# An antibody Fv against a Flavobacteriales LytTR-type domain

The target, an HTH LytTR-type domain-containing protein from a Flavobacteriales bacterium: MPEQANKLEQKPQAMRTDTNGGNKERILIKANYQLVPVNLDEILFIKALSDYVIIKTTTGKYITLSTMKDMVSSLPENVFVRSHRSFIVNLDKVSAVKGSTIEIRDSEMRFSVPIGRAYKKDFKASLNAA

The starting antibody Fv: VH: EVQLVESGGGLVQPGGSLRLSCAASGFTSDDLNIHWVRQAPGKGLEWVAYIKESENLIYYADSVKGRFTISADTSKNTAYLQMNSLRAEDTAVYYCARGRGADPKDDTNLAYWGQGTLVTVSS VL: DIQMTQSPSSLSASVGDRVTITCRASQSIVNFLAWYQQKPGKAPKLLIYSASTLQSGVPSRFSGSRSGTDFTLTISSLQPEDFATYYCQQGIDYPWTFGQGTKVEIK

Co-folded model of the target and the binder:
């Protein structure tokens, strides 16, 4: 049998660090065979592609092997909400909701993230509670 | 059998408008996901736009944002590309194309292509 | 946006030659790279997806490989019907982007 490539599989792990302005939450992800801390307040949204999730941040992106289920379970429920089978949104970064489209703004950049039909009720409830 | 057929190309003056259609057959009606890709004469391929209306996914290339609008009518298995404020550099063969599977998570390539429809923007 | 840089822009080769075309991504695209063949007046045809997986019906003389952000299409023994233009394409992020193309001409 050909030798399988080793997947770098590890569930995302929340961690916290104190800063001069207060607590700053991070998630530890495996990217490029390294564990990389990612500040939660920099995450704009997360999307699925094949067996990967792509974490889009204010400074770039991170690509890690994970399911959407594992990713959402490792994040604060009151901030990160699944809006679509393929998307998780940081509610603190939402600038508008227009129909079934979520607008996320980061400086001069704008992103459009969908709300799936099966997710609409729960997403709206989460948005109102935030 | 899977088929994609473009229509609506033609000659138009700068500043004008055209609407392209991409009729899909052999796919399920609730899974219409269509890319538009164009090719200027003698040039390479340029991705233009994507829609999967059932998932509320719409994306555009920067070169066409604000001028082109992609839409779909899933009851007719047809996608549309409304092209406004046309410029000479929009002259191209326009292809509609689709990936291998219905799941947007796995849509990373273009396995099915139409024959193309020529749009010429000229005085 | 992710830039795909294809090399060479054209090449001439004889039937039976081994032909190699490369494509470099400006940032990581994992294995979300496709190769297409296009003949004059025709739509592109998918050859390889996920960097190295042969599309159904494509001859086994075509192969693809990846090293980091560098991708290679190889034709192990060039045939007369392989006279075409070849494009790479990344599918990880919108806008999707294509390489500039490589025209393969018979000597």
């Amino acid at each position: 049998m050909p030798e399988q490539a080793n997947k770098l599989e590890q569930k995302p792990q929340a961690m916290r660090t104190d800063t001069n302005g207060g607590n700053k939450e991070r998630i530890l992800i495996k990217a490029n065979y390294q564990l990389v801390p990612v500040n939660l307040d920099e995450i704009l949204f997360i999307k699925a592609l094949s067996d990967y999730v792509i974490i889009k941040t204010t400074t770039g992106k991170y690509i890690t092997l994970s399911t959407m289920k594992d990713m959402v379970s490792s994040l604060p429920e009151n901030v990160f909400v699944r809006s679509h089978r393929s998307f998780i949104v940081n509610l603190d970064k939402v600038s508008a909701v227009k129909g079934s489209t979520i607008e996320i703004r980061d400086s001069e950049m704008r992103f459009s993230v969908p709300i799936g039909r099966a997710y609409k009720k729960d997403f709206k409830a989460s948005l109102n509670a935030a | 059998e899977v088929q994609l057929v473009e229509s609506g190309g033609g000659l138009v003056q700068p500043g004008g408008s055209l609407r392209l259609s991409c009729a899909a057959s052999g796919f399920t009606s609730d899974d219409l996901n269509i890319h538009w890709v164009r090719q200027a004469p003698g040039k390479g391929l340029e991705w233009v736009a994507y829609i999967k209306e059932s998932e509320n996914l719409i994306y555009y290339a920067d070169s066409v944002k604000g001028r082109f609008t992609i839409s779909a009518d899933t009851s007719k298995n047809t996608a549309y590309l409304q092209m406004n404020s046309l410029r000479a550099e929009d002259t191209a063969v326009y292809y509609c194309a689709r990936g291998r599977g219905a799941d947007p998570k796995d849509d990373t390539n273009l396995a099915y292509w139409g024959q193309g429809t020529l749009v010429t923007v000229s005085s | 946006d992710i830039q795909m840089t294809q090399s060479p822009s054209s090449l001439s080769a004889s039937v039976g030659d081994r032909v190699t075309i490369t494509c470099r991504a400006s940032q990581s695209i994992v294995n979300f790279l496709a190769w297409y063949q296009q003949k004059p007046g025709k739509a592109p045809k998918l050859l390889i997806y996920s960097a190295s997986t042969l599309q159904s019906g494509v001859p086994s003389r075509f192969s693809g490989s990846r090293s980091g952000t560098d991708f290679t299409l190889t034709i192990s023994s060039l045939q007369p019907e392989d006279f075409a233009t070849y494009y790479c394409q990344q599918g990880i992020d919108y806008p999707w982007t294509f390489g500039q193309g490589t025209k393969v001409e018979i000597k």

The site was mainly strands and loops. Target L49, Y52, I54 and I63 offered nonpolar surface to the light chain, with K56 and K61 nearby, while target H84, R85 and the stretch from S112 to R117 faced the heavy chain. Antibody numbering runs sequentially along each chain.

Every structure and outcome here was a computer prediction, with nothing measured at the bench. Each variant was built from, and compared with, the reference, meaning the best design up to that point.

## Polar contacts across the site

The pairing of heavy-chain E55->T and K105->Q greatly weakened the predicted interaction. E55, in CDR-H2, had hydrogen-bonded to target H84 and formed a salt bridge with R85. K105, in CDR-H3, had hydrogen-bonded to the backbone of target S50. The variant could not be placed reliably, and the two effects could not be separated.

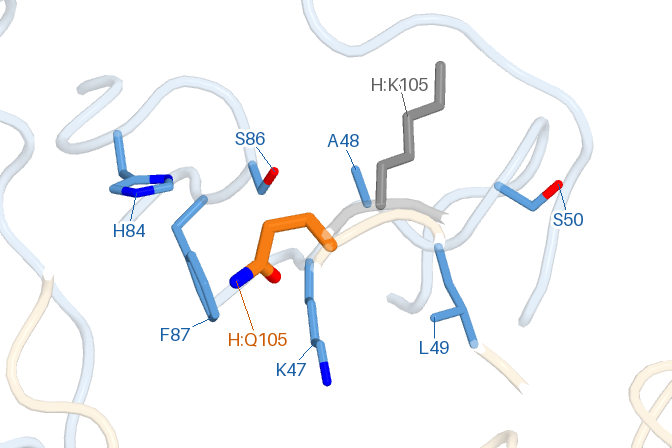
Heavy-chain K105->Q near target L49, S50 and H84, with the old side chain gray, the new one orange and target residues blue. In every panel, a dashed line is a polar contact in that particular model; the text follows the consensus of the predictions, so the two can differ.

Next to the reference, the variant with light-chain S28->K and Y94->F was predicted to bind about equally well. S28, in CDR-L1, had grazed target K61 and I63, whereas the lysine hydrogen-bonded to target N32 and, through its backbone, to K61. Position 94 made no lasting contact either way. The extra bonds brought no evident gain, and the reference stood.

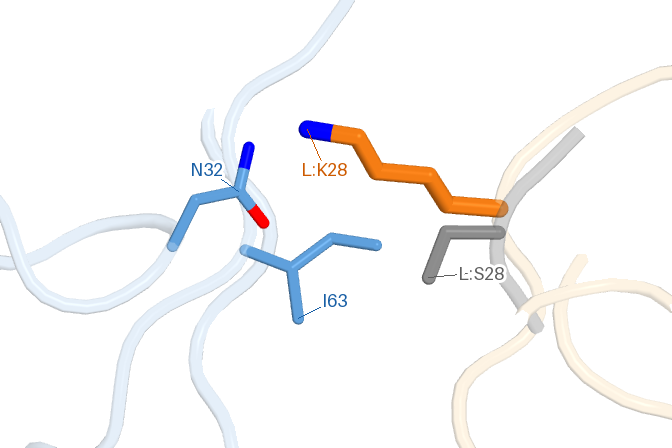
Light-chain S28->K with target N32 and I63.

Heavy-chain D106->E with light-chain G91->A seemed to do little in the model and was not kept. D106 had only brushed target S50, and the longer glutamate reached K47 to form a salt bridge. Position 91 stayed at the fringe of target L49. Exposed ion pairs often barely repay the cost of shedding water, which may have applied here.

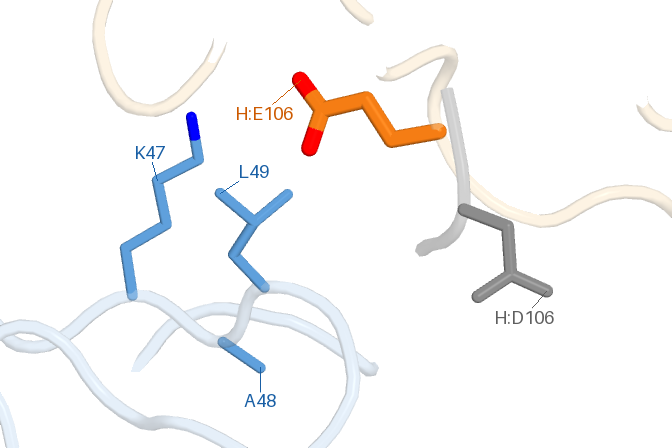
Heavy-chain D106->E with target K47, A48 and L49, the old binder overlaid on the new pose.

With heavy-chain E55->R, the predicted association deteriorated sharply, and no dependable pose emerged. The mutation put a positive charge where a carboxylate had engaged target H84 and R85. Since the earlier threonine variant had also lacked this acid, the position probably needed its negative charge.

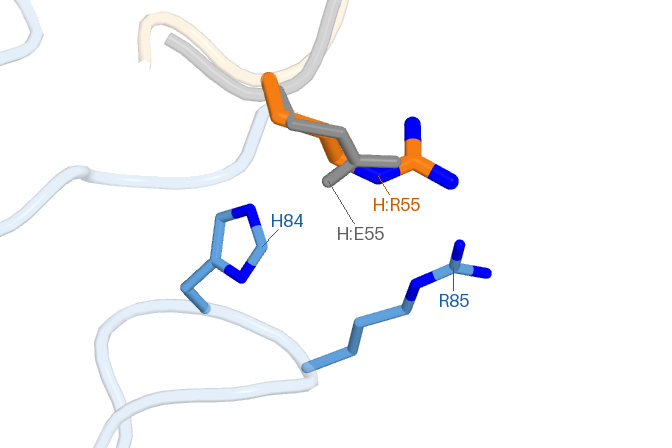
Heavy-chain E55->R with target H84 and R85.

With heavy-chain K52->Q and D103->S, the modelled binder held the target about as firmly, so the reference remained. Position 52 had no persistent contact before or after. At 103, a hydrogen bond replaced the salt bridge to target R85, suggesting that this second acid beside the arginine was more dispensable than E55.

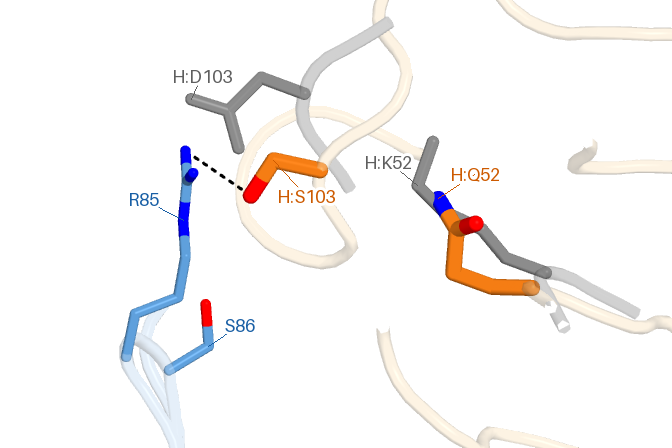
Heavy-chain D103->S and K52->Q with target R85 and S86.

## The edges of CDR-H2

Following heavy-chain S54->D and Y59->L, predicted binding was weaker. S54 had lain lightly against target R117, and Y59 against F87 and S112. An aspartate might have paired with the arginine, but the pose was too uncertain to show this or to reveal which mutation was costly.

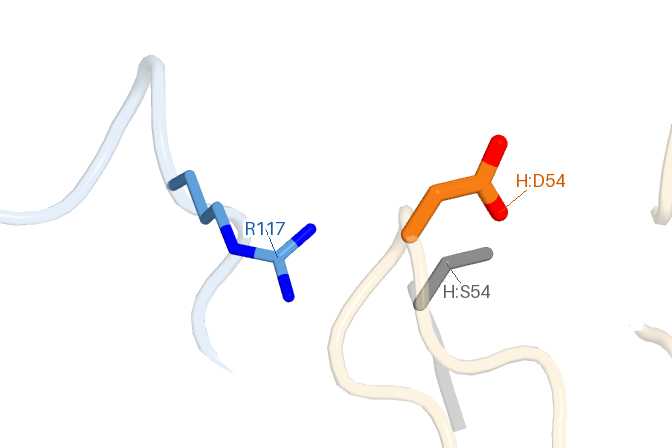
Heavy-chain S54->D with target R117.

The effect of heavy-chain Y59->K alone was a much weaker predicted interaction, again without a trustworthy pose. The tyrosine's marginal contacts did not explain so large a loss. Both replacements had removed its ring, which perhaps supported the interface near target F87, and lysine also added charge to a binder facing a basic site.

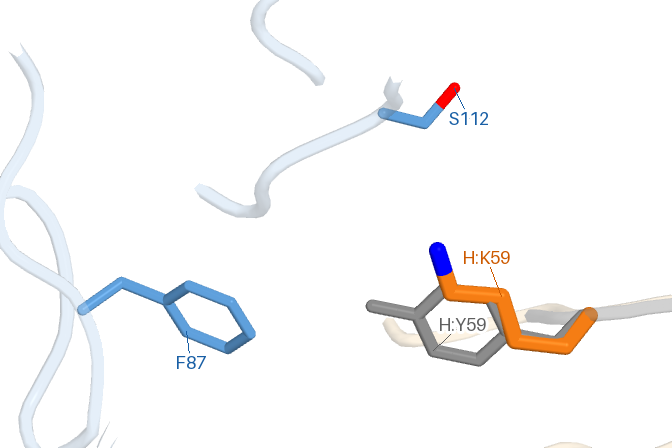
Heavy-chain Y59->K with target F87 and S112, the variant overlaid on the earlier design's pose.

## The nonpolar patch and its borders

Compared with the reference, the variant with light-chain V30->H and I92->V was predicted to bind better. Histidine kept the valine's packing against target Y52 and I63 and added a hydrogen bond to Y52, plausibly suiting a residue that is both aromatic and polar. In CDR-L3, the smaller V92 still met target L49 but traded I54 for K61. Either could have supplied the gain, and both entered the new reference.

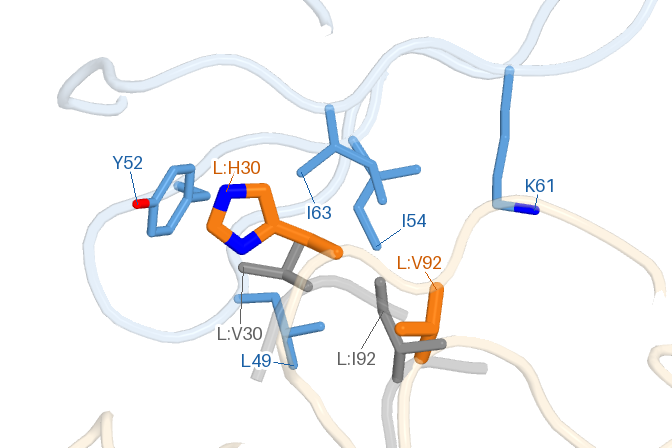
Light-chain I92->V and V30->H with target L49, Y52, I54, K61 and I63.

Light-chain F32->L with D93->E seemed to hurt the modelled binding badly. F32 had covered target L49, S50 and Y52, and leucine lost Y52. D93 had formed salt bridges with target K56 and K61, whereas glutamate here only skimmed K61. Other contacts went too, including a hydrogen bond from heavy-chain Y59 to the target S112 backbone. This variant alone could not apportion the loss.

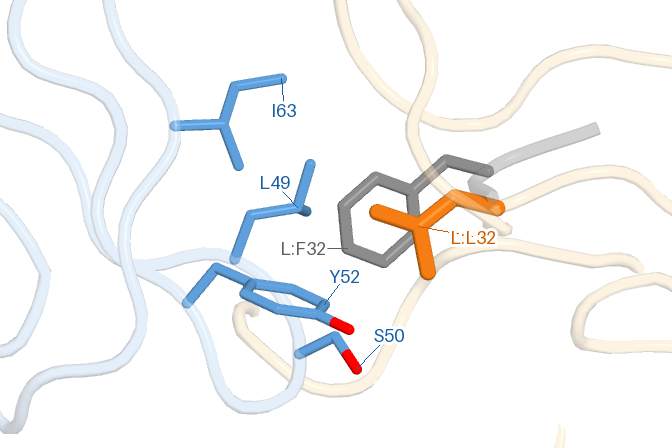
Light-chain F32->L with target L49, S50, Y52 and I63.

With heavy-chain E53->Q and K105->R, the predicted association deteriorated. Neutralizing position 53 removed a faint contact with target R117. K105 had rested against target S50, but the bulkier arginine only brushed S50 and D51, and the heavy-chain Y59 hydrogen bond again disappeared. Lost charge attraction or a poorer fit could have been responsible.

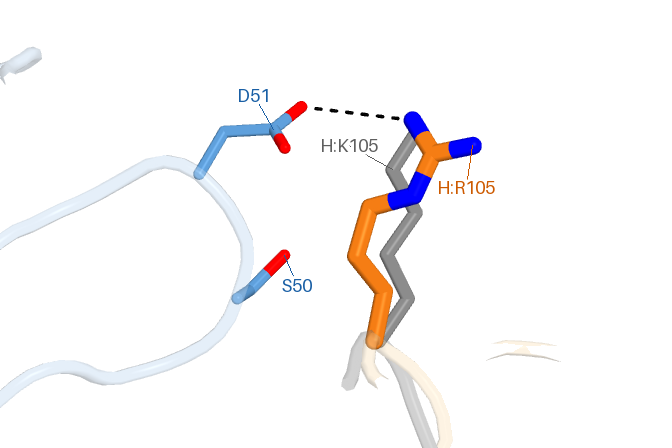
Heavy-chain K105->R with target S50 and D51.

With heavy-chain N56->K and light-chain D93->N, the modelled binder held the target far less firmly and had no reliable placement. N56 had hydrogen-bonded to the backbone of target I115, and D93 had paired with K56 and K61. Both mutations made the binder more positive near basic target residues, a possible cause, though neither was isolated.

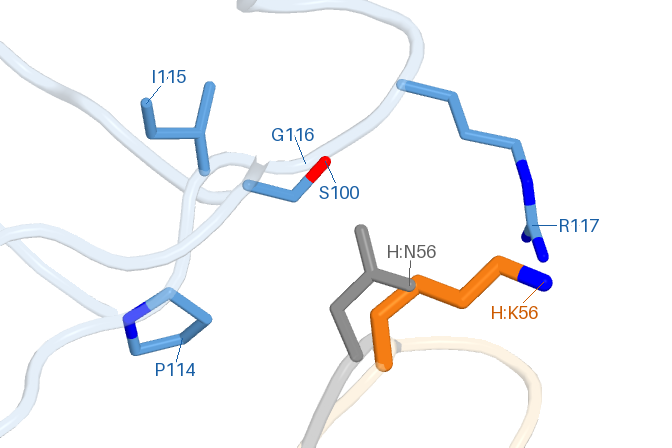
Heavy-chain N56->K with target S100 and P114 to R117, the variant overlaid on the earlier design's pose.

Following light-chain F32->W, predicted binding was about as strong as before, and phenylalanine was retained. Tryptophan preserved the contacts with target L49, S50 and Y52 and reached I63. However, light-chain V92 lost its packing against target L49 and K61, and heavy-chain L57 lost target F87. The larger ring apparently gained surface at the expense of other contacts.

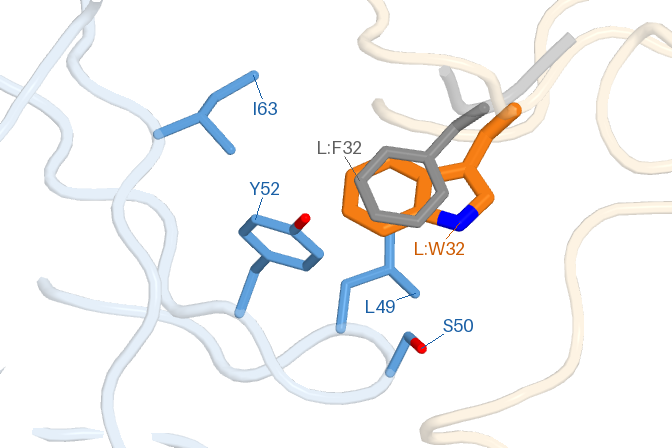
Light-chain F32->W with target L49, S50, Y52 and I63.

## CDR-L3 and the target lysines

The consequence of light-chain D93->R was a greatly weakened predicted interaction, with no credible pose. Arginine replaced the acid that had bridged target K56 and K61, probably turning attraction into repulsion.

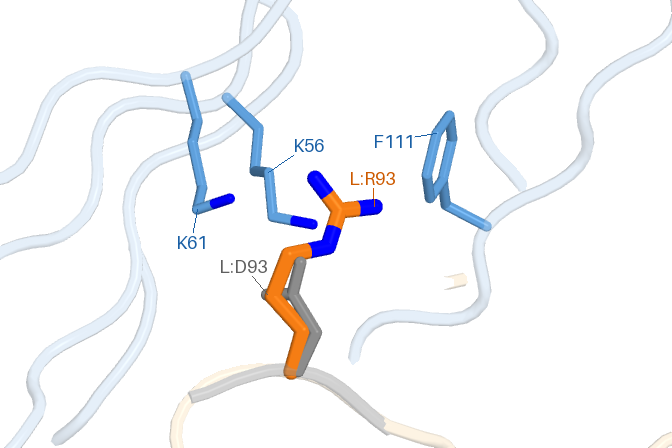
Light-chain D93->R with target K56, K61 and F111, the variant overlaid on the earlier design's pose.

Beside the reference, light-chain D93->E on its own was predicted to bind better, and it was carried forward. Glutamate kept the salt bridge to target K61 but not the one to K56, and heavy-chain L57 lost target F87, so the contacts did not explain the gain. The result did implicate F32->L in the earlier paired loss, at least alongside E93.

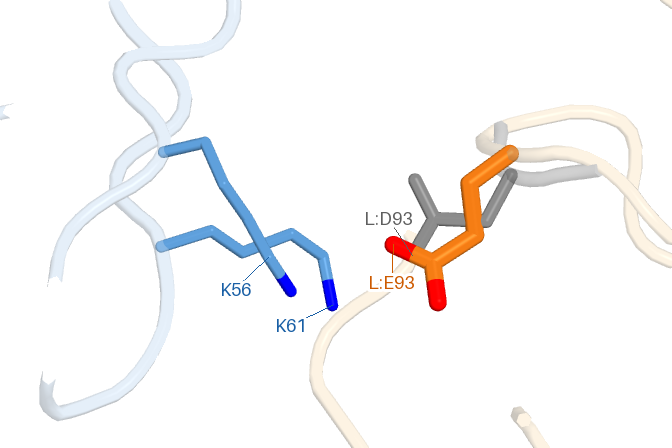
Light-chain D93->E with target K56 and K61.

## The CDR3 loops and CDR-H2

Heavy-chain A102->H with light-chain G91->P seemed to help the predicted binding, and both were kept. Position 102 had no stable target contact before or after, and 91 still just grazed target L49. Nearby, light-chain E93 gained a salt bridge to target K56 and packing against K61. Proline restricts the backbone and may have positioned CDR-L3, but its share was not isolated.

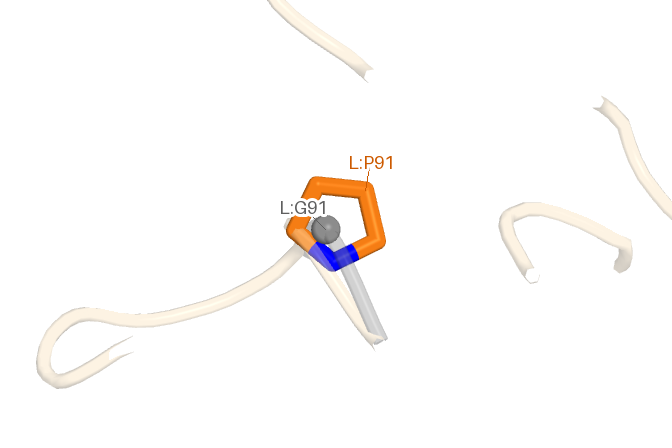
Light-chain G91->P, with no target residue close enough to be drawn.

With heavy-chain K52->D and T108->Y, the predicted association improved, giving a new reference. T108 had packed against target L49, and the broader tyrosine covered S50 as well. Heavy-chain Y59 also settled against target S112. Position 52 still made no consistent contact, although its charge reversal may have favored this basic site from a distance. Either mutation could have contributed.

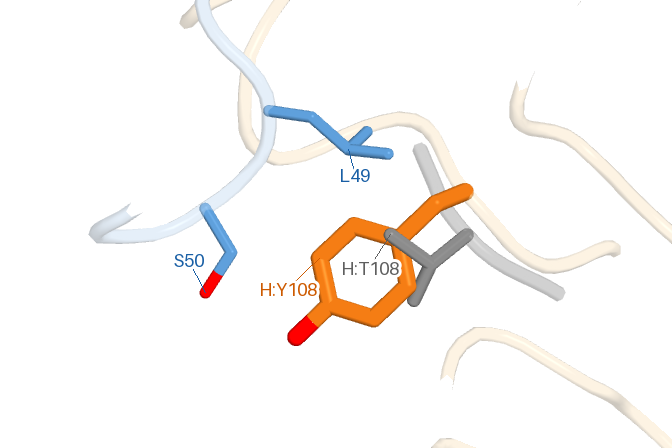
Heavy-chain T108->Y with target L49 and S50.

With heavy-chain N56->D and Y108->W, the modelled binder held the target much less firmly. Tryptophan met target L49 and S50 as tyrosine had. Aspartate gained packing and a salt bridge with target R117 but gave up the asparagine's contact with S100 and its hydrogen bond to the I115 backbone. Like the earlier lysine, it lacked the side-chain amide, which may have mattered, though a cost from tryptophan could not be excluded.

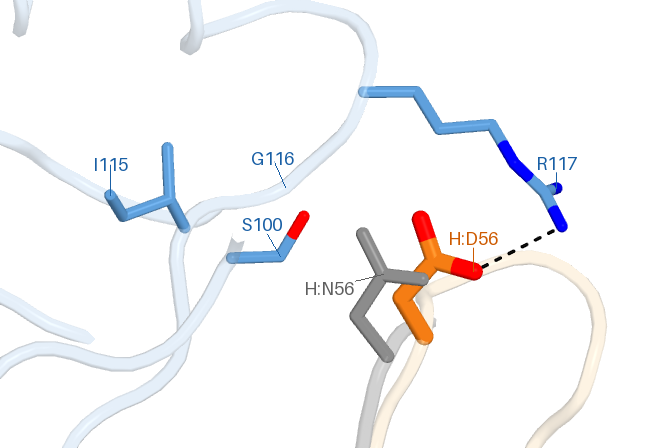
Heavy-chain N56->D with target S100, I115, G116 and R117.

## What the target favored

The best design carried heavy-chain K52->D, A102->H and T108->Y and light-chain V30->H, G91->P, I92->V and D93->E. It was predicted to bind far better than the start, with a confidently modelled interface.

Its sequence: VH: EVQLVESGGGLVQPGGSLRLSCAASGFTSDDLNIHWVRQAPGKGLEWVAYIDESENLIYYADSVKGRFTISADTSKNTAYLQMNSLRAEDTAVYYCARGRGHDPKDDYNLAYWGQGTLVTVSS VL: DIQMTQSPSSLSASVGDRVTITCRASQSIHNFLAWYQQKPGKAPKLLIYSASTLQSGVPSRFSGSRSGTDFTLTISSLQPEDFATYYCQQPVEYPWTFGQGTKVEIK

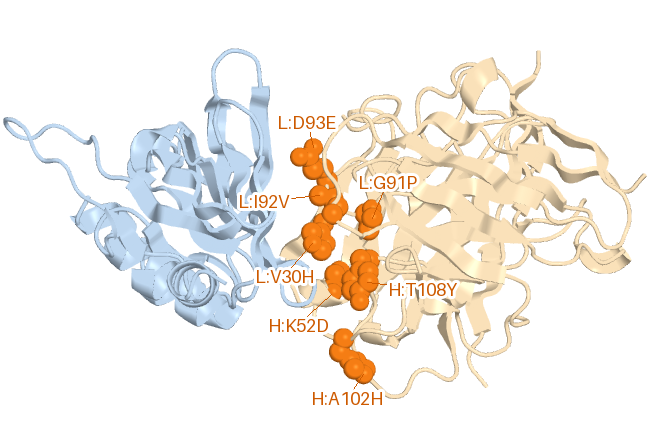
The whole final complex, with the target pale blue, the binder pale orange and side chains that differ from the start as orange spheres.

The predictions favored acids facing the target's basic groups: heavy-chain E55 at target H84 and R85, and light-chain E93 at target K56 and K61. Over target L49, S50, Y52 and I63 they favored rings, with phenylalanine or tryptophan at light-chain 32. Light-chain H30 and heavy-chain Y108 joined this cover, and light-chain V92 and P91 lay alongside, though each arrived with a partner mutation.

They also favored retaining heavy-chain Y59 and, less certainly, N56 and K105, which hydrogen-bonded to the target backbone at S112, I115 and S50, respectively. The clearest things to avoid were positive charges at heavy-chain 55 and 59 and light-chain 93, and probably leucine at light-chain 32. A new salt bridge did not by itself ensure better predicted binding, particularly where a hydrogen bond to the target backbone was lost.